The target was the sporulation transcriptional regulator SpoIIID from Bacillota.

Target sequence: MNEVIWKRAIEIGEYIRDTHSTVREAARIFGVSKSTVHKDVTERLPKIRPQLAKLVREILDVNKAERHIRGGEATRRKYQKAT

Starting nanobody, numbered sequentially: EVQLVESGGGLVQPGGSLTLSCAASGFISSTNPMAWYRQAPGKKRELVAGIVSTIATKYMDSVKGRFTISRDNAKNSVYLQMNSLRAEDTAVYYCATAREPIRPGPFEEENLDLWGQGTLVTVSS

The predicted pose of the binder on its target:
């Protein structure tokens, strides 16, 4: 296991914890692909920092849910979106 | 309250090296951005290098391969190793940070709300 990859997973995890950033945003900051970020925080991070990984997973789930809500509104909406 | 203090500036010959240091007087989270900017007389202040955590780095094109930004979170410090210095690197160098984590644009000048006093680097033959 490459220590550089584990350090990257921890630093990405901490960044998402502190900023609530999306996978796409974190990928841009860290100069890696979205799939690399996702793998780092969903597969690698739990093995070394399980509590951090849990917090990050909760943030990513919220970010995903917010994206889903916006997509659903674009498809059909008859109720006003709160500003 | 947190203050940033730069050190390590001075007079150096072309091709020489300097290491700039920036020490924070209080805690700054590793996820807060730290950046080096520089301003030569009569020029706009420009980003030289930035870092988030220890591995997320950005460099202006003219310094890539010559300058290395690094960060020691235990010492609340950020460093700029400057090698192969040129006359055009002559400037006052500023350390800057945002006290809150910033997304997007962590290194944009308008997002960095805490600045040091600057340290002069003169590259002269």

All structures were computed rather than measured, so every effect on binding is a prediction.

## Design 1

Relative to the starting template, T54N with R103S was predicted to bind worse. In CDR2, N54 lost threonine's hydrogen bonds to target K7 and E11, and neighboring I55 lost its backbone bond to target E11. In CDR3, uncharged S103 gave up the salt bridge to target E25. Either substitution could have been responsible.

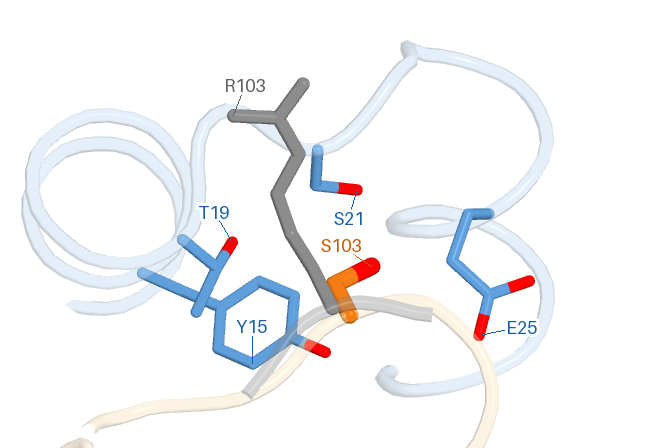
R103S beside target Y15, T19, S21 and E25, with the old side chain gray, the new one orange and target residues blue. Throughout, dashed lines are the polar contacts of just the one model drawn; some don't hold up in repeat predictions, and the text doesn't count them.

## Design 2

G105R and N111K were modeled next and appeared to enhance binding. Neither CDR3 position made steady target contact before or after, but binder P101 now packed against target D18, and binder P104 against target E25, suggesting an indirect effect on loop shape. This design became the template.

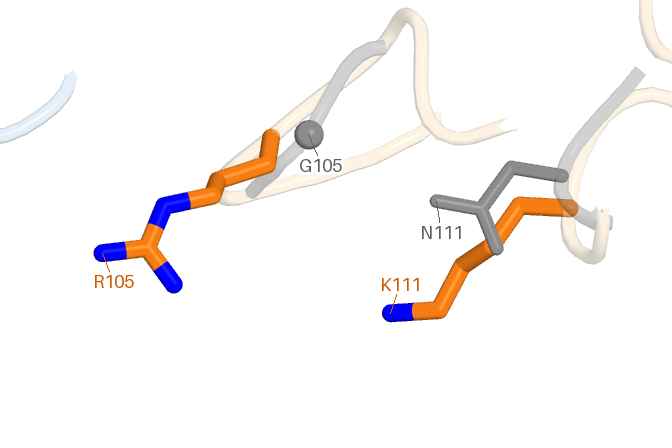
G105R and N111K, with no target residue near enough to draw.

## Design 3

For A56L with R103P, the predicted consequence was a large loss of binding. Binder A56 had rested against target I29 and F30, while binder R103 had paired with target E25. The variant could not be placed reliably. Leucine may have crowded a small site, and proline cannot form a salt bridge.

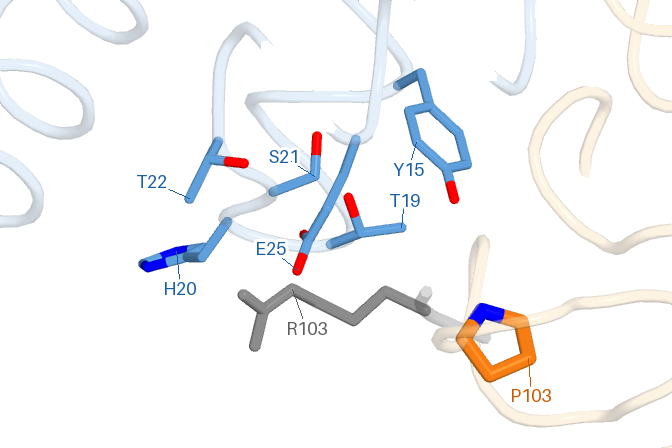
R103P overlaid on the template's pose, near target Y15, T19, S21 and E25.

## Design 4

Compared with the template, I55L with P101L was predicted to bind far worse. Binder I55 had packed against target R8 and F30, and binder P101 against target D18 and T19. No dependable complex emerged, leaving altered side-chain branching and a looser CDR3 as possible causes.

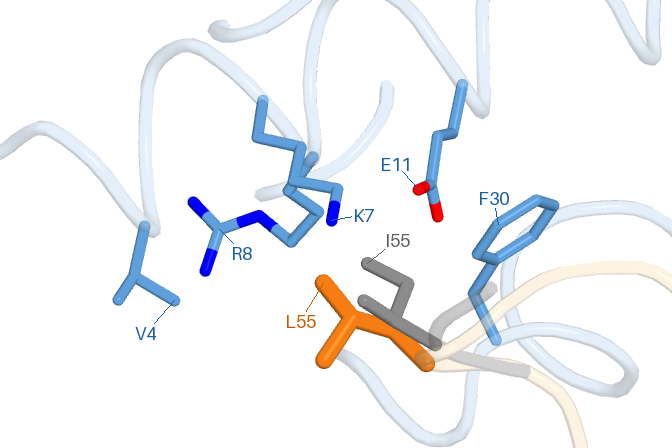
I55L near target K7, R8, E11 and F30.

## Design 5

Modeling S53G with P104T indicated stronger binding. In CDR2, G53 largely gave up serine's contact with target E11, while T104 in CDR3 still packed against target E25. Binder R103 gained a backbone hydrogen bond to target Y15 and packing against target E25, perhaps because removing the adjacent proline let it settle. Both substitutions entered the template.

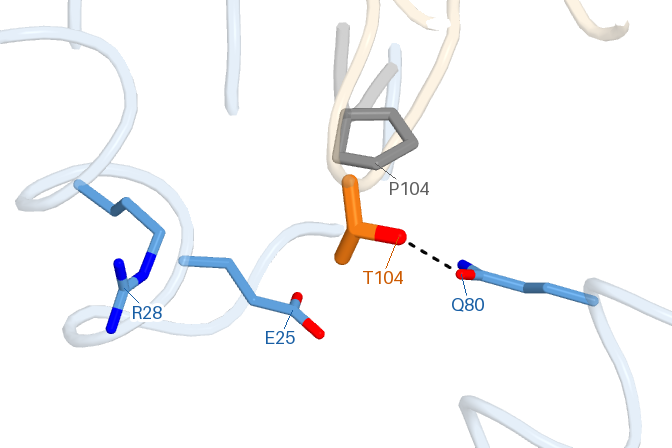
P104T with target E25, R28 and Q80.

## Design 6

The computed effect of R105S with P106I was a loss of binding. Binder R105 had grazed target I29, whereas serine made no steady contact. Binder I106 packed against that same residue as proline had, so hydrophobic contact alone may not have replaced proline's backbone constraint.

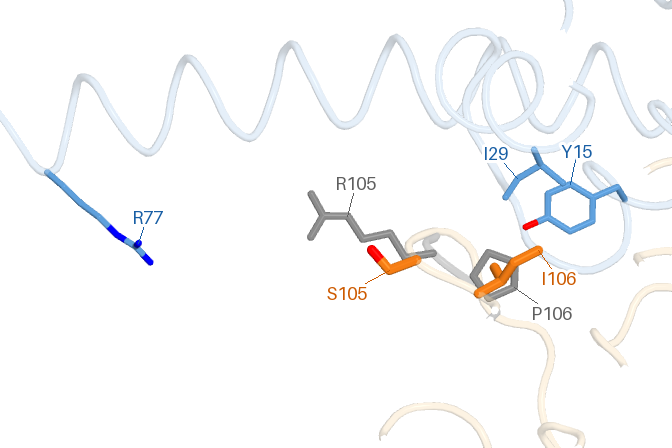
P106I and R105S near target Y15, I29 and R77.

## Design 7

Relative to the template, R105K with P106A was expected to bind worse. Binder K105 kept the positive charge but lost the light contact with target I29, which the small A106 of the binder scarcely reached. Poorer coverage of this hydrophobic residue may have contributed.

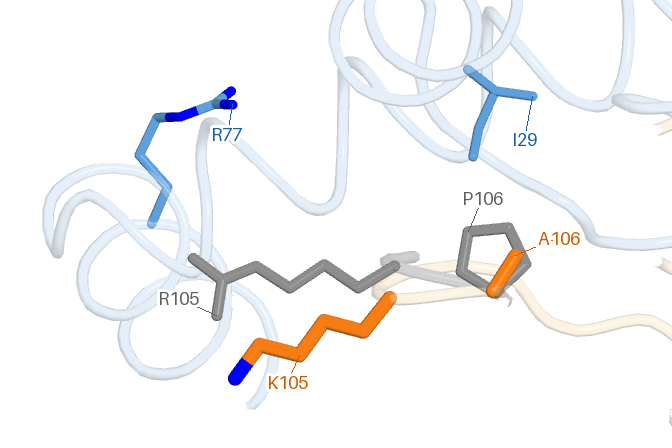
P106A and R105K beside target I29 and R77.

## Design 8

When modeled, G53S with R105Y appeared to impair binding severely. Restoring binder S53 recovered packing against target E11, and binder Y105 only brushed target I29, as arginine had. Binder T104 lost its contact with target E25, but these small shifts did not explain so large a decline.

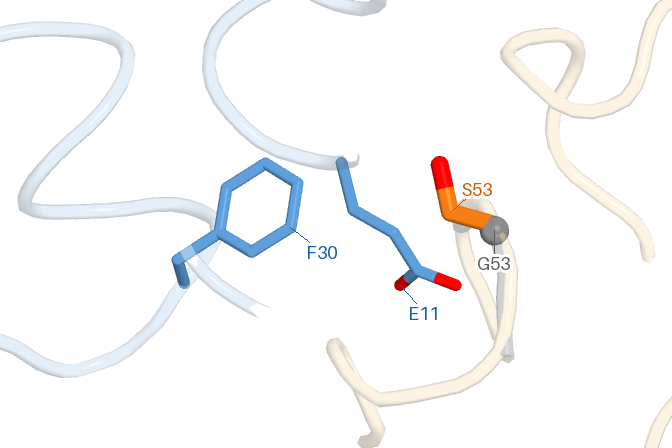
G53S with target E11 and F30.

## Design 9

P101K with P106Y produced a large predicted loss of binding. Binder K101 added a salt bridge to target D18, but binder Y106 lost proline's contact with target I29. Binder R103 also lost its backbone bond to target Y15 and its packing against target E25. Replacing both prolines may have displaced CDR3, outweighing the new charge pair.

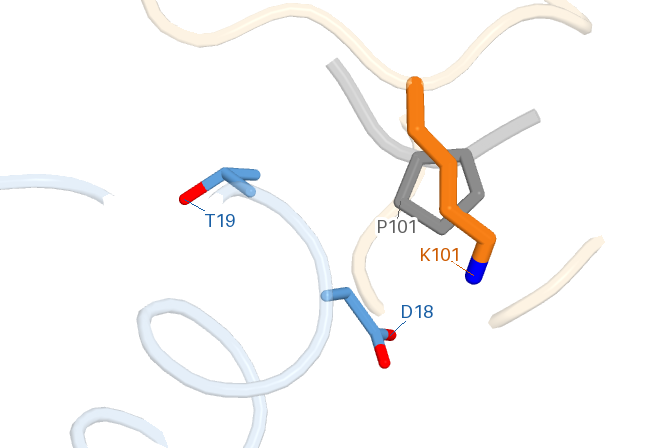
P101K beside target D18 and T19.

## Design 10

Against the template, I55V with K111R was predicted to bind worse. Binder V55 retained contacts with target K7, R8, E11 and F30, and binder position 111 stayed off the interface. Smaller valine may have filled the site less well, although the contacts themselves offered no explanation.

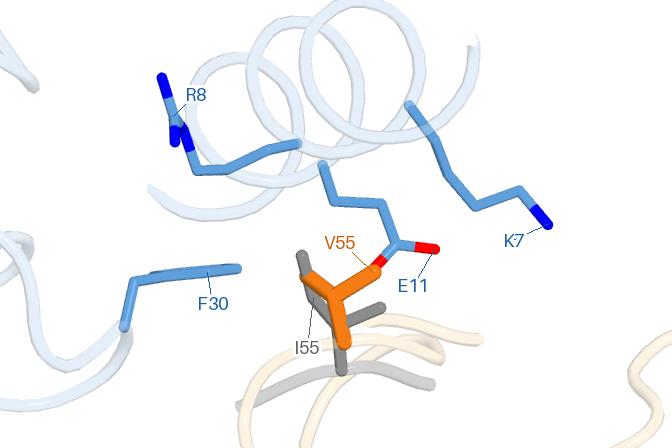
I55V among target K7, R8, E11 and F30.

## Design 11

T31R and P106Q were modeled together and appeared to weaken binding greatly. In CDR1, T31 had packed against target E14 and hydrogen-bonded to target D18, while binder P106 had covered target I29. The variant's placement was uncertain. Arginine may have been too bulky despite the acidic surroundings, or glutamine too polar for its site.

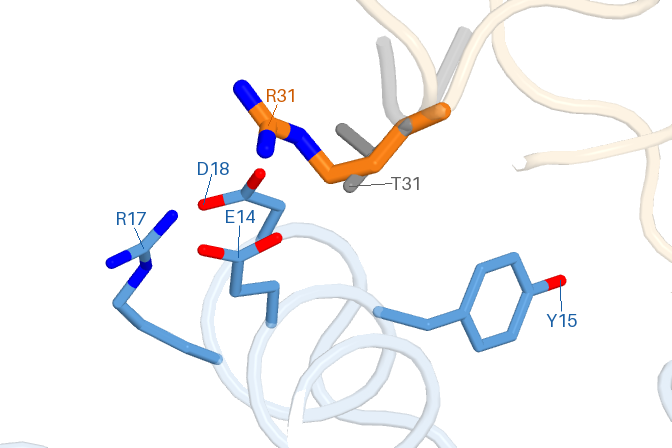
T31R near target E14, Y15, R17 and D18.

## Design 12

For I55E with R105H, the computed result was a large loss of binding. No reliable arrangement was obtained. Glutamate would put a negative charge where binder I55 had met the target's hydrophobic F30 and acidic E11, a plausible mismatch. Replacing binder R105, which had only skimmed target I29, may also have mattered.

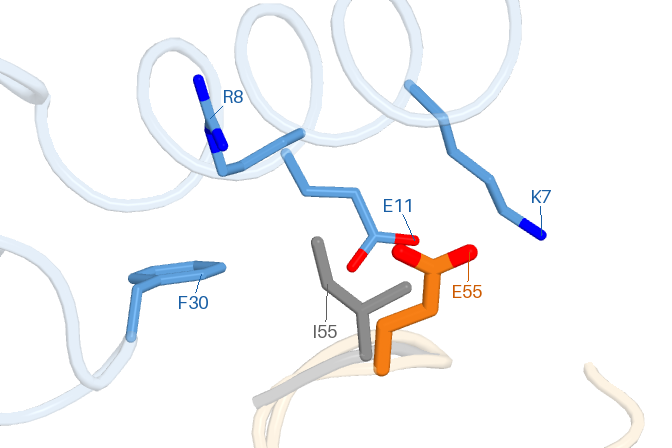
I55E overlaid on the template's pose, among target K7, R8, E11 and F30.

## Design 13

Relative to the template, I55V with R103P was predicted to bind worse. Binder V55 again kept its contacts. Binder P103 preserved the backbone bond to target Y15 but lost packing against target S21 and E25, along with the salt bridge. Because a complex still formed with this proline, A56L became the likelier source of disruption in design 3, although the templates differed.

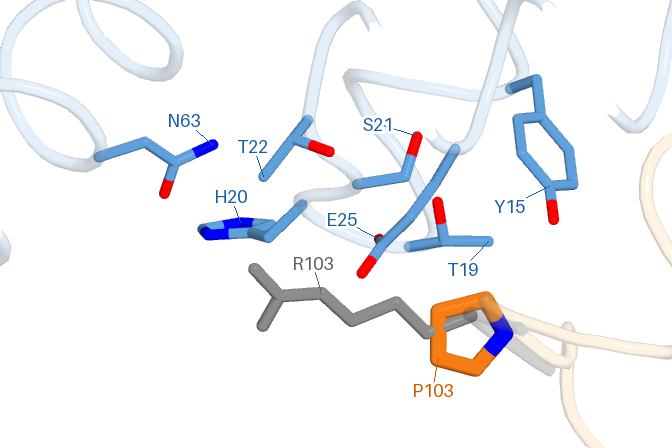
R103P near target Y15, T19, S21 and E25.

## Design 14

Modeling P101M with R105S suggested weaker binding. Binder M101 kept contact with target D18 and also reached target T19, while binder S105 still grazed target I29. The contacts did not account for the decline, though greater loop flexibility was one possibility.

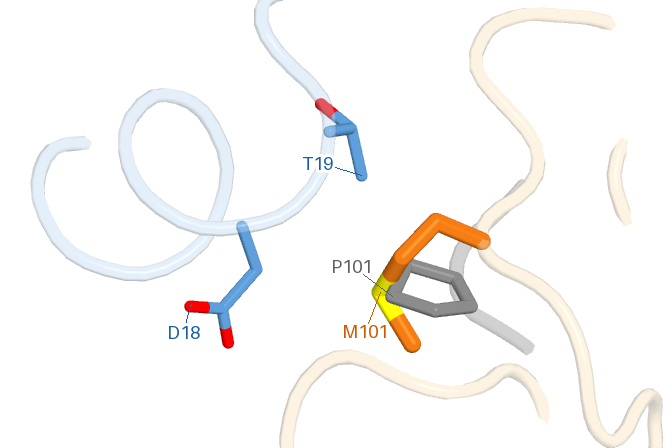
P101M beside target D18 and T19.

## Design 15

The predicted consequence of P101S with R103L was a large loss of binding. Binder S101 no longer packed against target D18. Binder L103 lay against target Y15, T19 and S21 but could not form a salt bridge with target E25, which binder T104 also released. CDR3 thus seemed to lose its hold on both acidic residues.

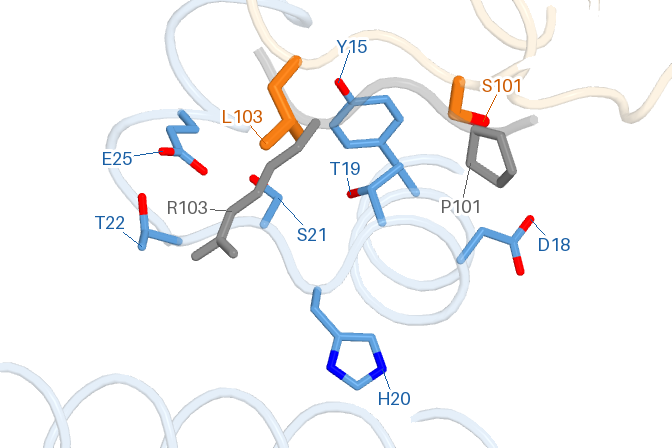
R103L and P101S near target Y15, D18, T19, S21 and E25.

## Design 16

Compared with the template, A56E with R103Y was expected to bind far worse. The complex could not be modeled with confidence. Glutamate would bring bulk and charge to target I29 and F30, while tyrosine would remove the positive partner of target E25. Either change could have been costly.

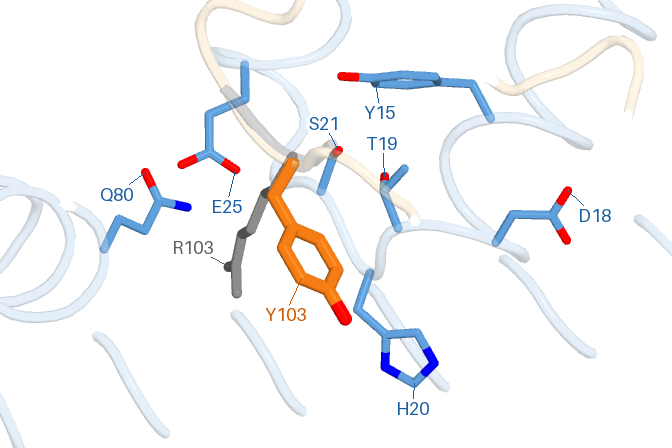
R103Y overlaid on the template's pose, near target Y15, T19, S21 and E25.

## Design 17

In the model, S30D with T104I appeared to impair binding sharply. In CDR1, D30 lost serine's faint contact with target E14, possibly through repulsion between like charges. Binder I104 still packed against target E25, but presented a nonpolar side chain to an acidic one. Neither change clearly explained the size of the loss.

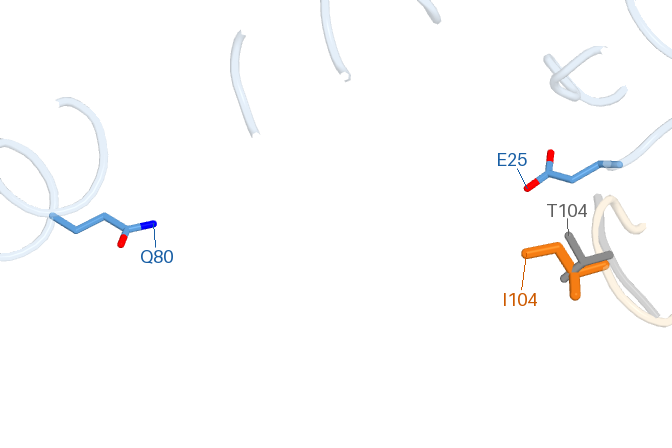
T104I with target E25 and Q80.

## Design 18

V52I with D113E brought a predicted gain in binding. In CDR2, I52 kept valine's contact with target Y15 but not target I29, and nearby T54 gained packing against target K7. In CDR3, position 113 remained off the interface, and T104 lost contact with target E25. A subtle repositioning of CDR2 may have helped. Both substitutions were kept.

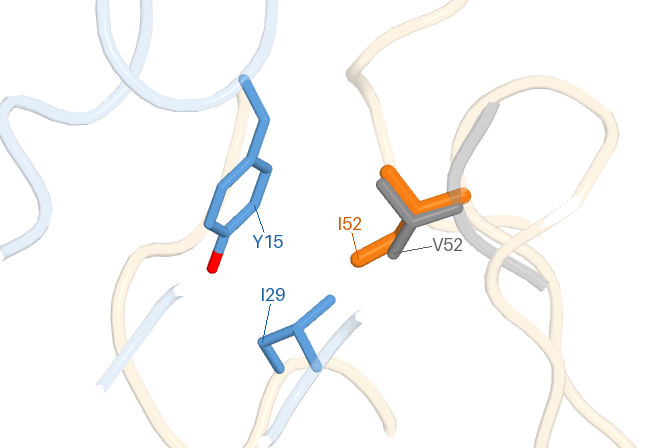
V52I beside target Y15 and I29.

## Final design and target preferences

Design 18 was the best overall and was predicted to bind far better than the starting nanobody. It carried V52I, S53G, P104T, G105R, N111K and D113E.

Final sequence: EVQLVESGGGLVQPGGSLTLSCAASGFISSTNPMAWYRQAPGKKRELVAGIIGTIATKYMDSVKGRFTISRDNAKNSVYLQMNSLRAEDTAVYYCATAREPIRTRPFEEEKLELWGQGTLVTVSS

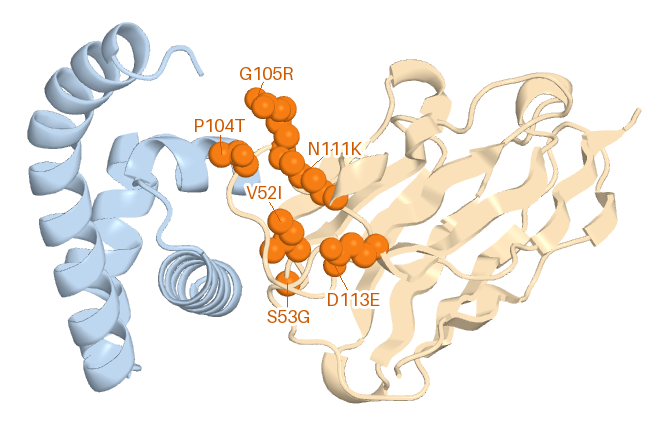
The final complex, with the target pale blue, the binder pale orange and side chains that differ from the start shown as orange spheres.

The predictions favored preserving the main contacts while adjusting residues around them, although paired substitutions left individual contributions uncertain. The preferred binder kept small hydrogen-bonding side chains at T31, facing target D18, and T54, facing target K7 and E11. Its hydrophobic contacts came from I52 against target Y15, branched I55 against target R8 and F30, and compact A56 against target I29 and F30. In CDR3, I102 and R103 made backbone bonds to target Y15, and the long, positive arginine paired with target E25. Rigid binder prolines P101 and P106 met target D18 and I29, respectively.

The predictions disfavored designs that enlarged binder T31 or A56, reshaped or charged I55, neutralized R103, or replaced P101 or P106. They also favored keeping binder R105 despite its minimal contact, suggesting that loop shape mattered alongside direct interactions.